User: The target is a bacterial DUF4325 domain-containing protein.

Target sequence: MSKIDISKDFSEYPAGRYRVDGEYSGEVFREDLLVPNLLKSDVVEIVFDGSMGYGSSFLEEAFGGLVRLGKFTKEILHQKLSLKYKEDPYLIEEVWHYIDSAKVQA

Starting nanobody sequence: QVQLQESGGGLVQPGGSLRLSCAASGFAFSSHWMYWVRQAPEKGLEWVSTITHDGRTTYYKDSVKGRFTVSRDNAKNTLYLQMNSLKPEDAAQYYCAKDEGLLGVEYITEDSRGQGTQVTVSS

Modelled complex:
Amino acid sequence: MSKIDISKDFSEYPAGRYRVDGEYSGEVFREDLLVPNLLKSDVVEIVFDGSMGYGSSFLEEAFGGLVRLGKFTKEILHQKLSLKYKEDPYLIEEVWHYIDSAKVQA
Amino acid sequence: QVQLQESGGGLVQPGGSLRLSCAASGFAFSSHWMYWVRQAPEKGLEWVSTITHDGRTTYYKDSVKGRFTVSRDNAKNTLYLQMNSLKPEDAAQYYCAKDEGLLGVEYITEDSRGQGTQVTVSS
């Protein structure tokens, strides 16, 4: 099991969708933290608490983008991801919505 | 049948370099993401690096970033790992492995990897 604490390991101010939008964007988080941790561990815990909030573009690119890679199904991600956010459980539901609705990109 | 054969291991001093190769046959190499994993005595398989089927994207374990470079030559069905600035903690049996459709070290089985090549770093 590995753990990502977004505020400590990435940013207190994650924002933007693509790498060109900034170094703390959803694409950067996915490629630099999510994928490596999913590759090395069977379960990845992600703590959302401590950051100043999350935009939908960030969340959709980071998490929906995992499915679009074609190497993680939504079923497998429900087994591998442990999402923690005490302050805002609706955000966790939003993240699962992005995972569950994303399609493999051809 | 899937065949993967690693080579290029050996004994090096700390700070030295090695280049590992993995010859692949029996499957559509250019359609699969490929892994390098390693195993030290009394430890499980440890993920080292992954490369996409077309070679355009690479991923690395934090402790090897900047020292190791994964690459592939799809015309030769060969995967490579250039290892620079080797440390004693890098000593292990190194395996290449093909993806089984899903990514993650937990999906790598003996059927999806080679026999390995030993890397030893003298102290």

The structures and binding effects discussed here are plausible, but all are computed and none is measured.

The first step is p.Gly101Tyr in the binder's CDR3, where the glycine only grazes target Gly70 and Lys71. What happens?

Advisor: The variant ranks far worse than the start, and no reliable binding arrangement is predicted. Glycine has no side chain and permits unusual backbone angles, so the loop may need its small size or its flexibility. Gly101 stays.

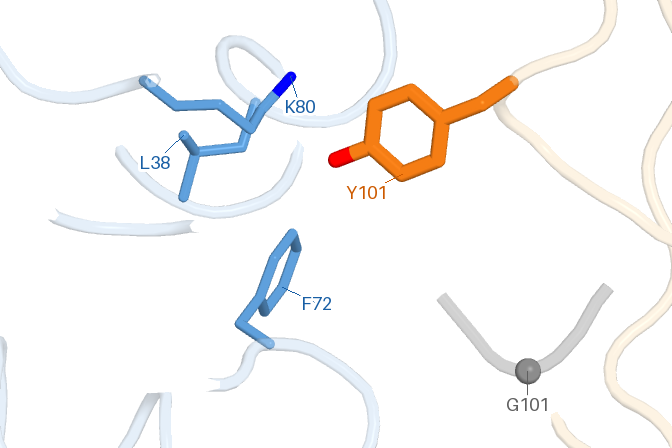
Replacement p.Gly101Tyr is overlaid on the earlier pose near target Leu38, Phe72 and Lys80, with the old residue gray, the new one orange and the target's residues blue. The close-ups each come from a single predicted structure, whose polar contacts are dashed; only those that persist from model to model count as bonds in the text.

User: What about p.Gly104Ile? This CDR3 glycine lightly touches target Leu38 and Leu39.

Advisor: It is predicted to impair binding severely, leaving the nanobody's placement uncertain. A branched side chain probably crowds a spot where the loop runs close to the target helix. The start remains the best design so far.

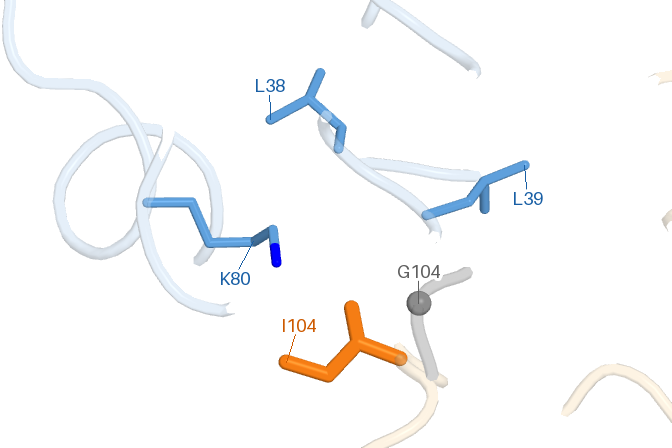
Replacement p.Gly104Ile is shown with target Leu38, Leu39 and Lys80.

User: Asp99 in CDR3 forms a salt bridge with target Lys71. How does p.Asp99Glu fare?

Advisor: It ranks better and becomes the best design so far. Glu99 makes the same salt bridge with target Lys71. It keeps the negative charge and adds a methylene group, so the extra reach may let the two charges meet at a more comfortable distance or angle.

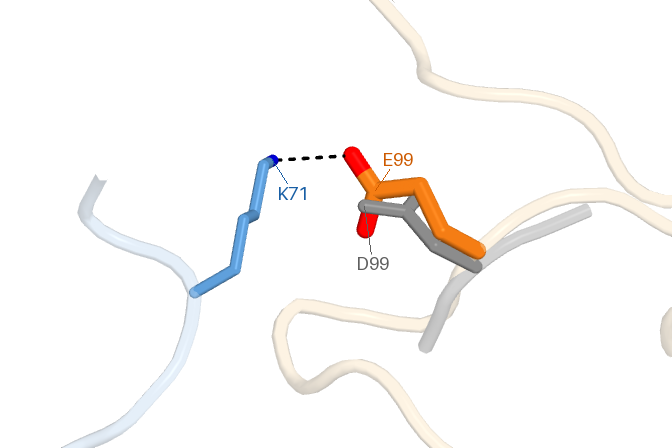
Replacement p.Asp99Glu is shown beside target Lys71.

User: Next is p.Leu103Arg in CDR3. The leucine lies against target Leu39, Lys71 and Phe72, and its backbone hydrogen-bonds to that of Lys71.

Advisor: This ranks far below the best design so far, with no dependable model of the complex. Leucine suits the nonpolar surface of those target residues, which includes the hydrocarbon stem of the lysine. Arginine would likely bury a positive charge there, next to another one. Leu103 is kept.

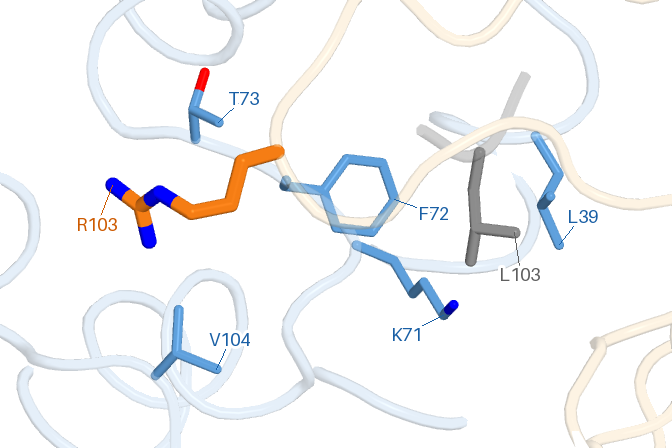
Replacement p.Leu103Arg is laid onto the earlier pose among target Leu39, Lys71, Phe72 and Thr73.

User: Glu106 in CDR3 contacts target Asp42 and forms a salt bridge with target Lys80. What does p.Glu106Lys do?

Advisor: Predicted binding is greatly impaired, and the variant has no well-defined position on the target. Reversing the charge presumably turns attraction to target Lys80 into repulsion, and the nearby Asp42 does not appear to compensate. The glutamate stays.

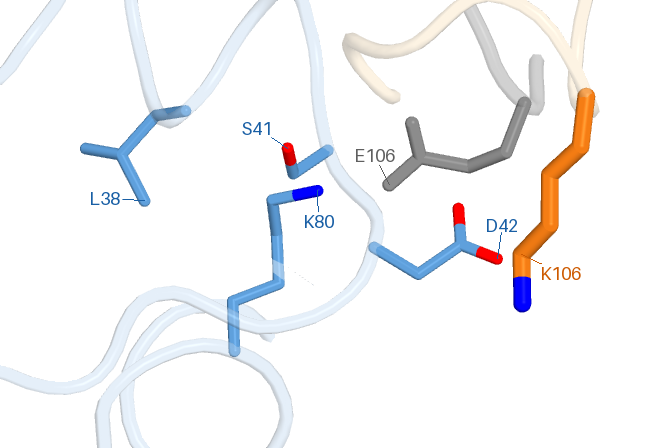
Replacement p.Glu106Lys appears with target Leu38, Ser41, Asp42 and Lys80.

User: In the binder's framework, Thr50 just brushes target Leu39. How does p.Thr50Trp compare?

Advisor: It ranks much worse and is dropped. No trustworthy contacts emerge for the tryptophan. Binder Tyr35, Trp47, Tyr59 and Leu103 already gather around target Leu39, so there is probably too little room for a large double ring.

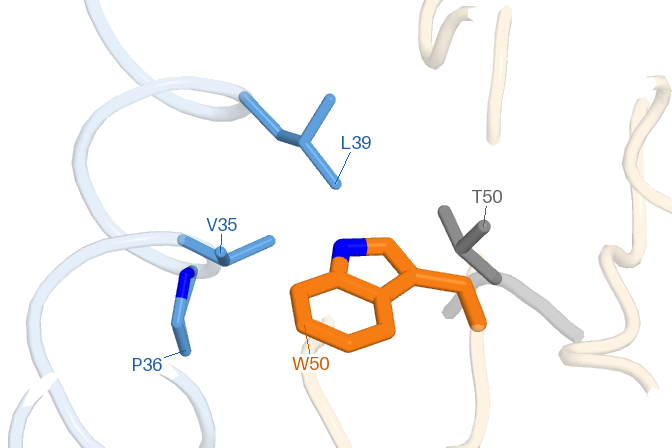
Replacement p.Thr50Trp is drawn with target Val35, Pro36 and Leu39.

User: Leu102 in CDR3 rests against target Ile76. What comes of p.Leu102Ile?

Advisor: This step is predicted to improve binding, so Ile102 joins Glu99 in the best design so far. The new residue still rests on target Ile76, and the contacts alone do not explain the gain. Isoleucine is the same size but branches closer to the backbone, which may fit this helix surface better or steady the loop.

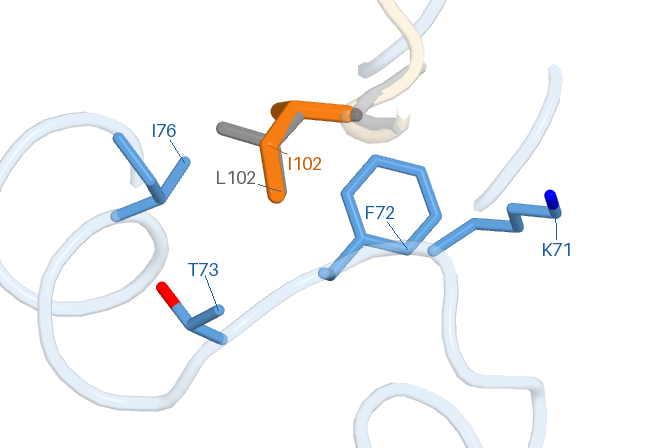
Replacement p.Leu102Ile is shown near target Lys71, Phe72, Thr73 and Ile76.

User: And p.Trp33Ile in CDR1, where the tryptophan lies along target Lys71?

Advisor: That variant ranks far worse, and how it would bind is unresolved. A broad aromatic ring can cover a lysine's hydrocarbon chain and interact favorably with its charge. The smaller, aliphatic isoleucine probably cannot replace that support, so Trp33 remains.

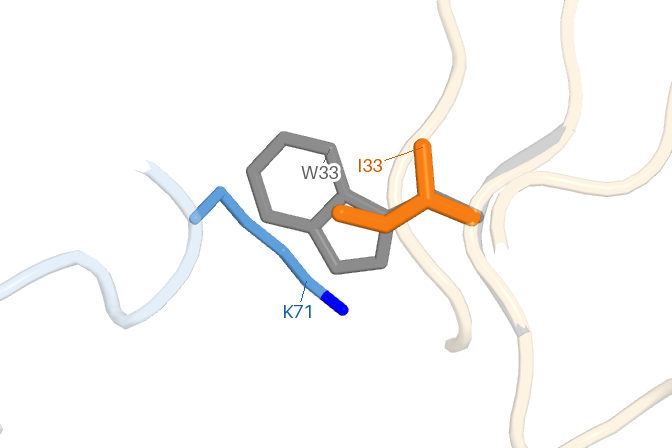
Replacement p.Trp33Ile is superimposed on the earlier pose beside target Lys71.

User: Now consider p.Tyr59Phe + p.Glu106Arg. Tyr59 in CDR2 hydrogen-bonds to target Glu31 and sits against Glu31, Val35, Pro36 and Leu39. Binder Glu106 touches target Asp42 and pairs with Lys80.

Advisor: Together they are predicted to impair binding sharply, with no convincing complex, and neither is kept. Phenylalanine lacks the hydroxyl that bonds to target Glu31, while arginine brings a positive charge toward target Lys80. Either could hurt, and this step cannot separate them, although the lysine result at binder position 106 makes the charge reversal suspect.

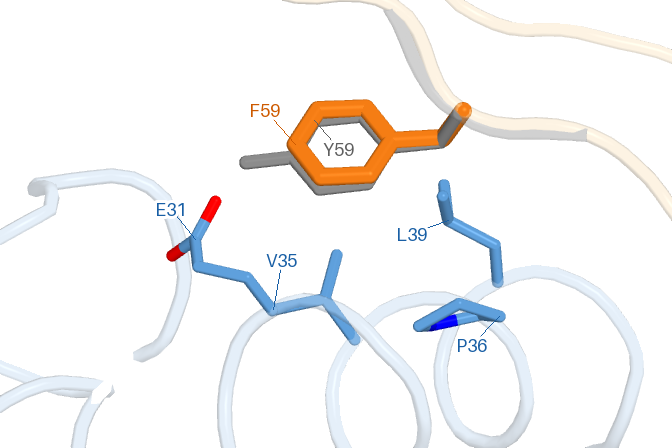
Replacement p.Tyr59Phe is overlaid on the earlier pose with target Glu31, Val35, Pro36 and Leu39.

User: Val105 in CDR3 makes a backbone-to-backbone hydrogen bond with target Leu39 and leans on target Lys40. What about p.Val105Ile?

Advisor: The ranking is essentially unchanged, so the best design so far retains valine. Ile105 keeps both the hydrogen bond and the contact with target Lys40. Both side chains are nonpolar and branch near the backbone, and the added carbon seems to be tolerated without contributing much.

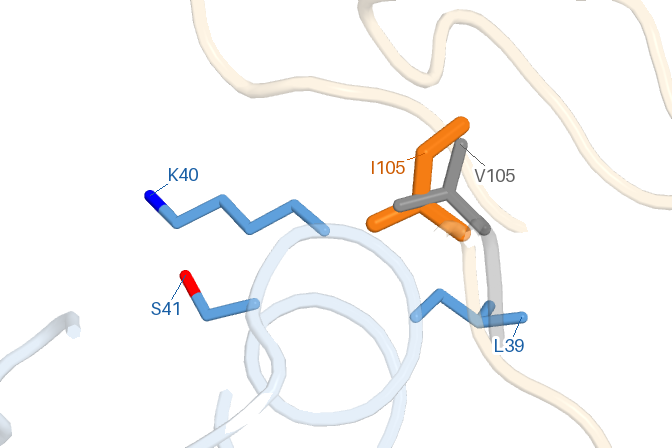
Replacement p.Val105Ile appears beside target Leu39, Lys40 and Ser41.

User: How does p.Val105Thr fare, starting from those same contacts with target Leu39 and Lys40?

Advisor: It ranks far worse, and the nanobody cannot be placed with confidence. Threonine has nearly the shape of valine but swaps a methyl group for a hydroxyl. That suggests nonpolar character matters here, perhaps for lying against the stem of target Lys40. The replacement is set aside.

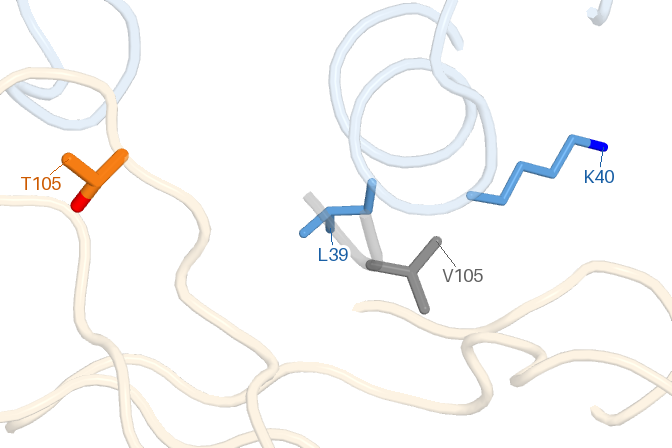
Replacement p.Val105Thr is laid onto the earlier pose near target Leu39 and Lys40.

User: And p.Val105Trp, again replacing the valine next to target Leu39 and Lys40?

Advisor: Tryptophan is predicted to impair binding heavily and yields no reliable interface, so valine stays. Being hydrophobic is apparently not enough. The bulky ring may push the loop away from its backbone hydrogen bond with target Leu39, which the compact valine and isoleucine both preserve.

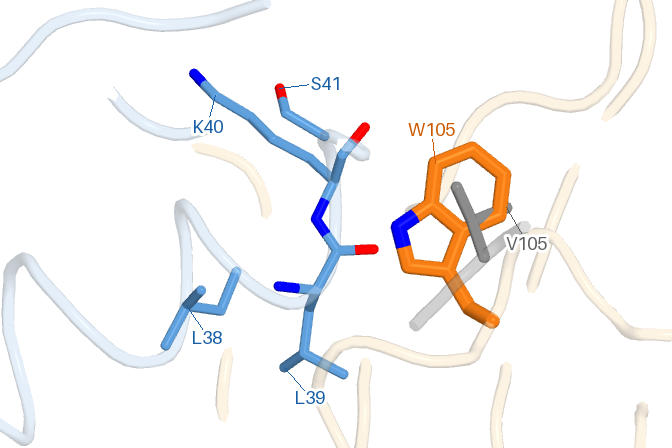
Replacement p.Val105Trp is superimposed on the earlier pose with target Leu38, Leu39, Lys40 and Ser41.

User: Tyr35 in CDR1 presses against target Leu39. What is the effect of p.Tyr35Arg?

Advisor: The design ranks much worse, with its bound orientation left in doubt. Tyrosine offers the target leucine a flat, largely nonpolar face. Arginine is flexible and charged, and is probably costly to shield from water in this spot. Tyr35 is retained.

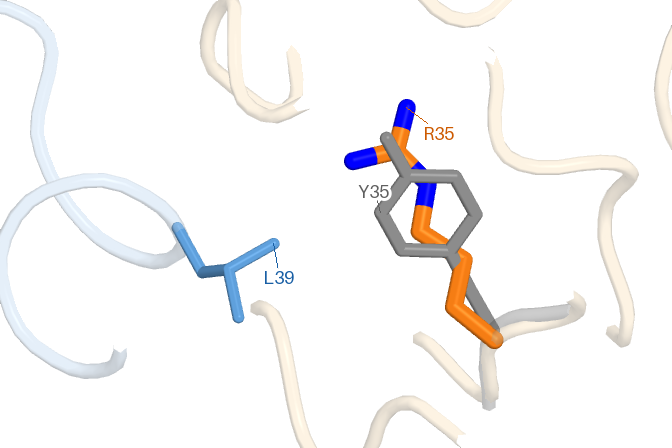
Replacement p.Tyr35Arg is overlaid on the earlier pose next to target Leu39.

User: What about p.Glu106Ala, at the binder glutamate that meets target Asp42 and Lys80?

Advisor: It ranks far worse, gives no credible bound structure and is not kept. Alanine introduces no repulsion, yet it cannot form the salt bridge. Taken with the lysine and arginine variants, this suggests that the pairing with target Lys80 is valuable in itself.

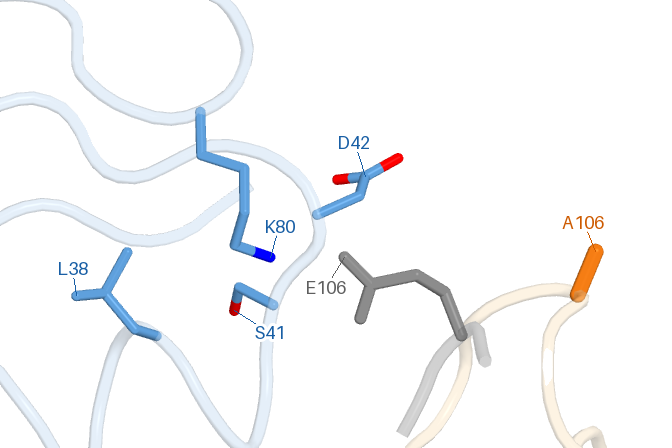
Replacement p.Glu106Ala is laid onto the earlier pose with target Leu38, Ser41, Asp42 and Lys80.

User: Next is p.Tyr59Met. The binder tyrosine hydrogen-bonds to target Glu31 and also covers Val35, Pro36 and Leu39.

Advisor: This is predicted to impair binding greatly, and the new contacts cannot be assigned reliably. Methionine is hydrophobic but has neither the rigid ring nor the hydroxyl. Tyrosine likely suits this helix because it spans the nonpolar face and reaches the acidic residue at its edge, and it stays.

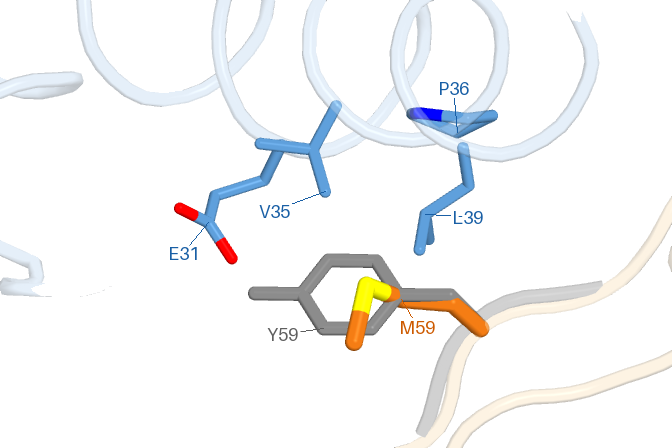
Replacement p.Tyr59Met is superimposed on the earlier pose near target Glu31, Val35, Pro36 and Leu39.

User: In the best design so far, framework Thr50 sits against target Leu39. How does p.Thr50Phe do?

Advisor: It ranks far worse, with no clear binding mode, so threonine remains. Phenylalanine and tryptophan both fare poorly here, which supports the idea that the space beside target Leu39 is too tight for an aromatic ring.

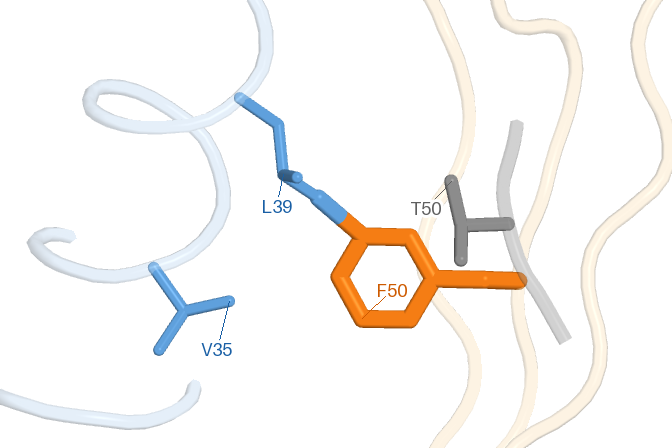
Replacement p.Thr50Phe is shown with target Val35 and Leu39.

User: What happens with p.Gly101Lys + p.Gly104Phe? The first CDR3 glycine skims target Gly70 and Lys71, and the second skims Leu38 and Leu39.

Advisor: The pair is predicted to impair binding severely, and no dependable complex emerges. The loss cannot be assigned to either replacement alone. It does agree with the single replacements at these positions, suggesting that the loop has little room for large side chains there. Both glycines stay.

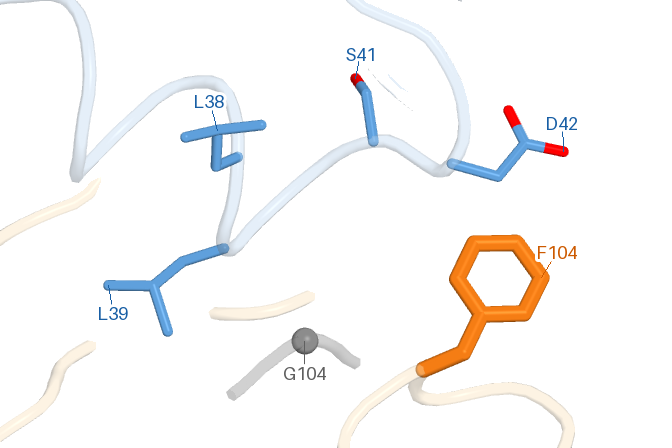
Replacement p.Gly104Phe is overlaid on the earlier pose with target Leu38, Leu39, Ser41 and Asp42.

User: How about p.Val105Ile + p.Tyr107Phe in CDR3? The valine has its backbone bond to target Leu39 and its contact with Lys40, while the tyrosine only grazes target Ile76 and Lys80.

Advisor: This combination ranks better, and both replacements are carried forward. Ile105 preserves the valine's contacts, while Phe107 lightly touches target Ile76 and no longer reaches Lys80. Since p.Val105Ile alone makes little difference to the same design, the gain seems to depend on p.Tyr107Phe, by itself or together with Ile105. Such faint contacts do not explain why.

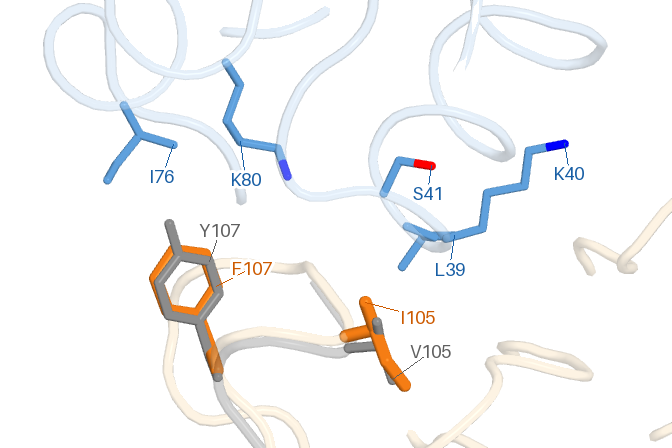
Replacements p.Val105Ile + p.Tyr107Phe are shown with target Leu39, Lys40, Ser41, Ile76 and Lys80.

User: Which design is best overall?

Advisor: The design carrying p.Asp99Glu + p.Leu102Ile + p.Val105Ile + p.Tyr107Phe comes out on top. It ranks far better than the start, and its interface is predicted with confidence.

Final nanobody sequence: QVQLQESGGGLVQPGGSLRLSCAASGFAFSSHWMYWVRQAPEKGLEWVSTITHDGRTTYYKDSVKGRFTVSRDNAKNTLYLQMNSLKPEDAAQYYCAKEEGILGIEFITEDSRGQGTQVTVSS

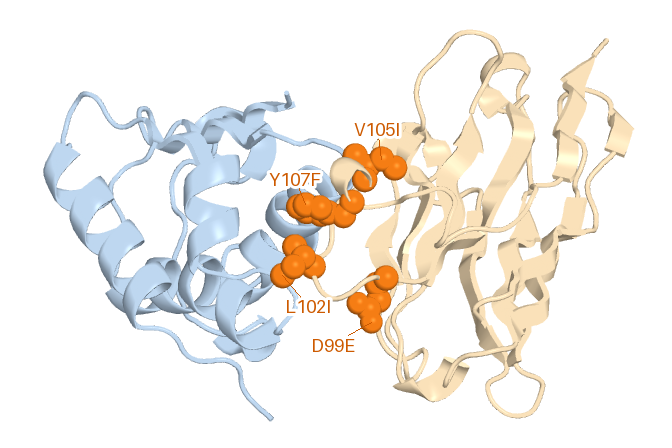
The whole final complex is shown with the target pale blue, the binder pale orange and the side chains that differ from the start as orange spheres.

User: What does this target want from a binder?

Advisor: The predictions favor close, largely nonpolar packing around target Leu39, supplied by binder Tyr35, Trp47, Tyr59 and Leu103, with a small threonine at position 50. Tyr59 also hydrogen-bonds to target Glu31. Two target lysines call for acidic partners: Lys71 pairs with binder position 99, preferably glutamate, and is covered by binder Trp33, while Lys80 pairs with binder Glu106.

In CDR3, the predictions favor isoleucine at 102 against target Ile76 and valine or isoleucine at 105 against target Lys40, with Phe107 favored in the company of Ile105. The backbones of binder residues 103 and 105 hydrogen-bond to target Lys71 and Leu39, respectively, so the loop's shape is probably worth preserving.

On the binder, the predictions argue against large side chains at 50, 101 and 104, a polar or bulky one at 105, arginine at 35 or 103, and losing the acid at 106 or the aromatic rings at 33 and 59. They favor small adjustments of reach and shape that keep the chemistry of each contact intact.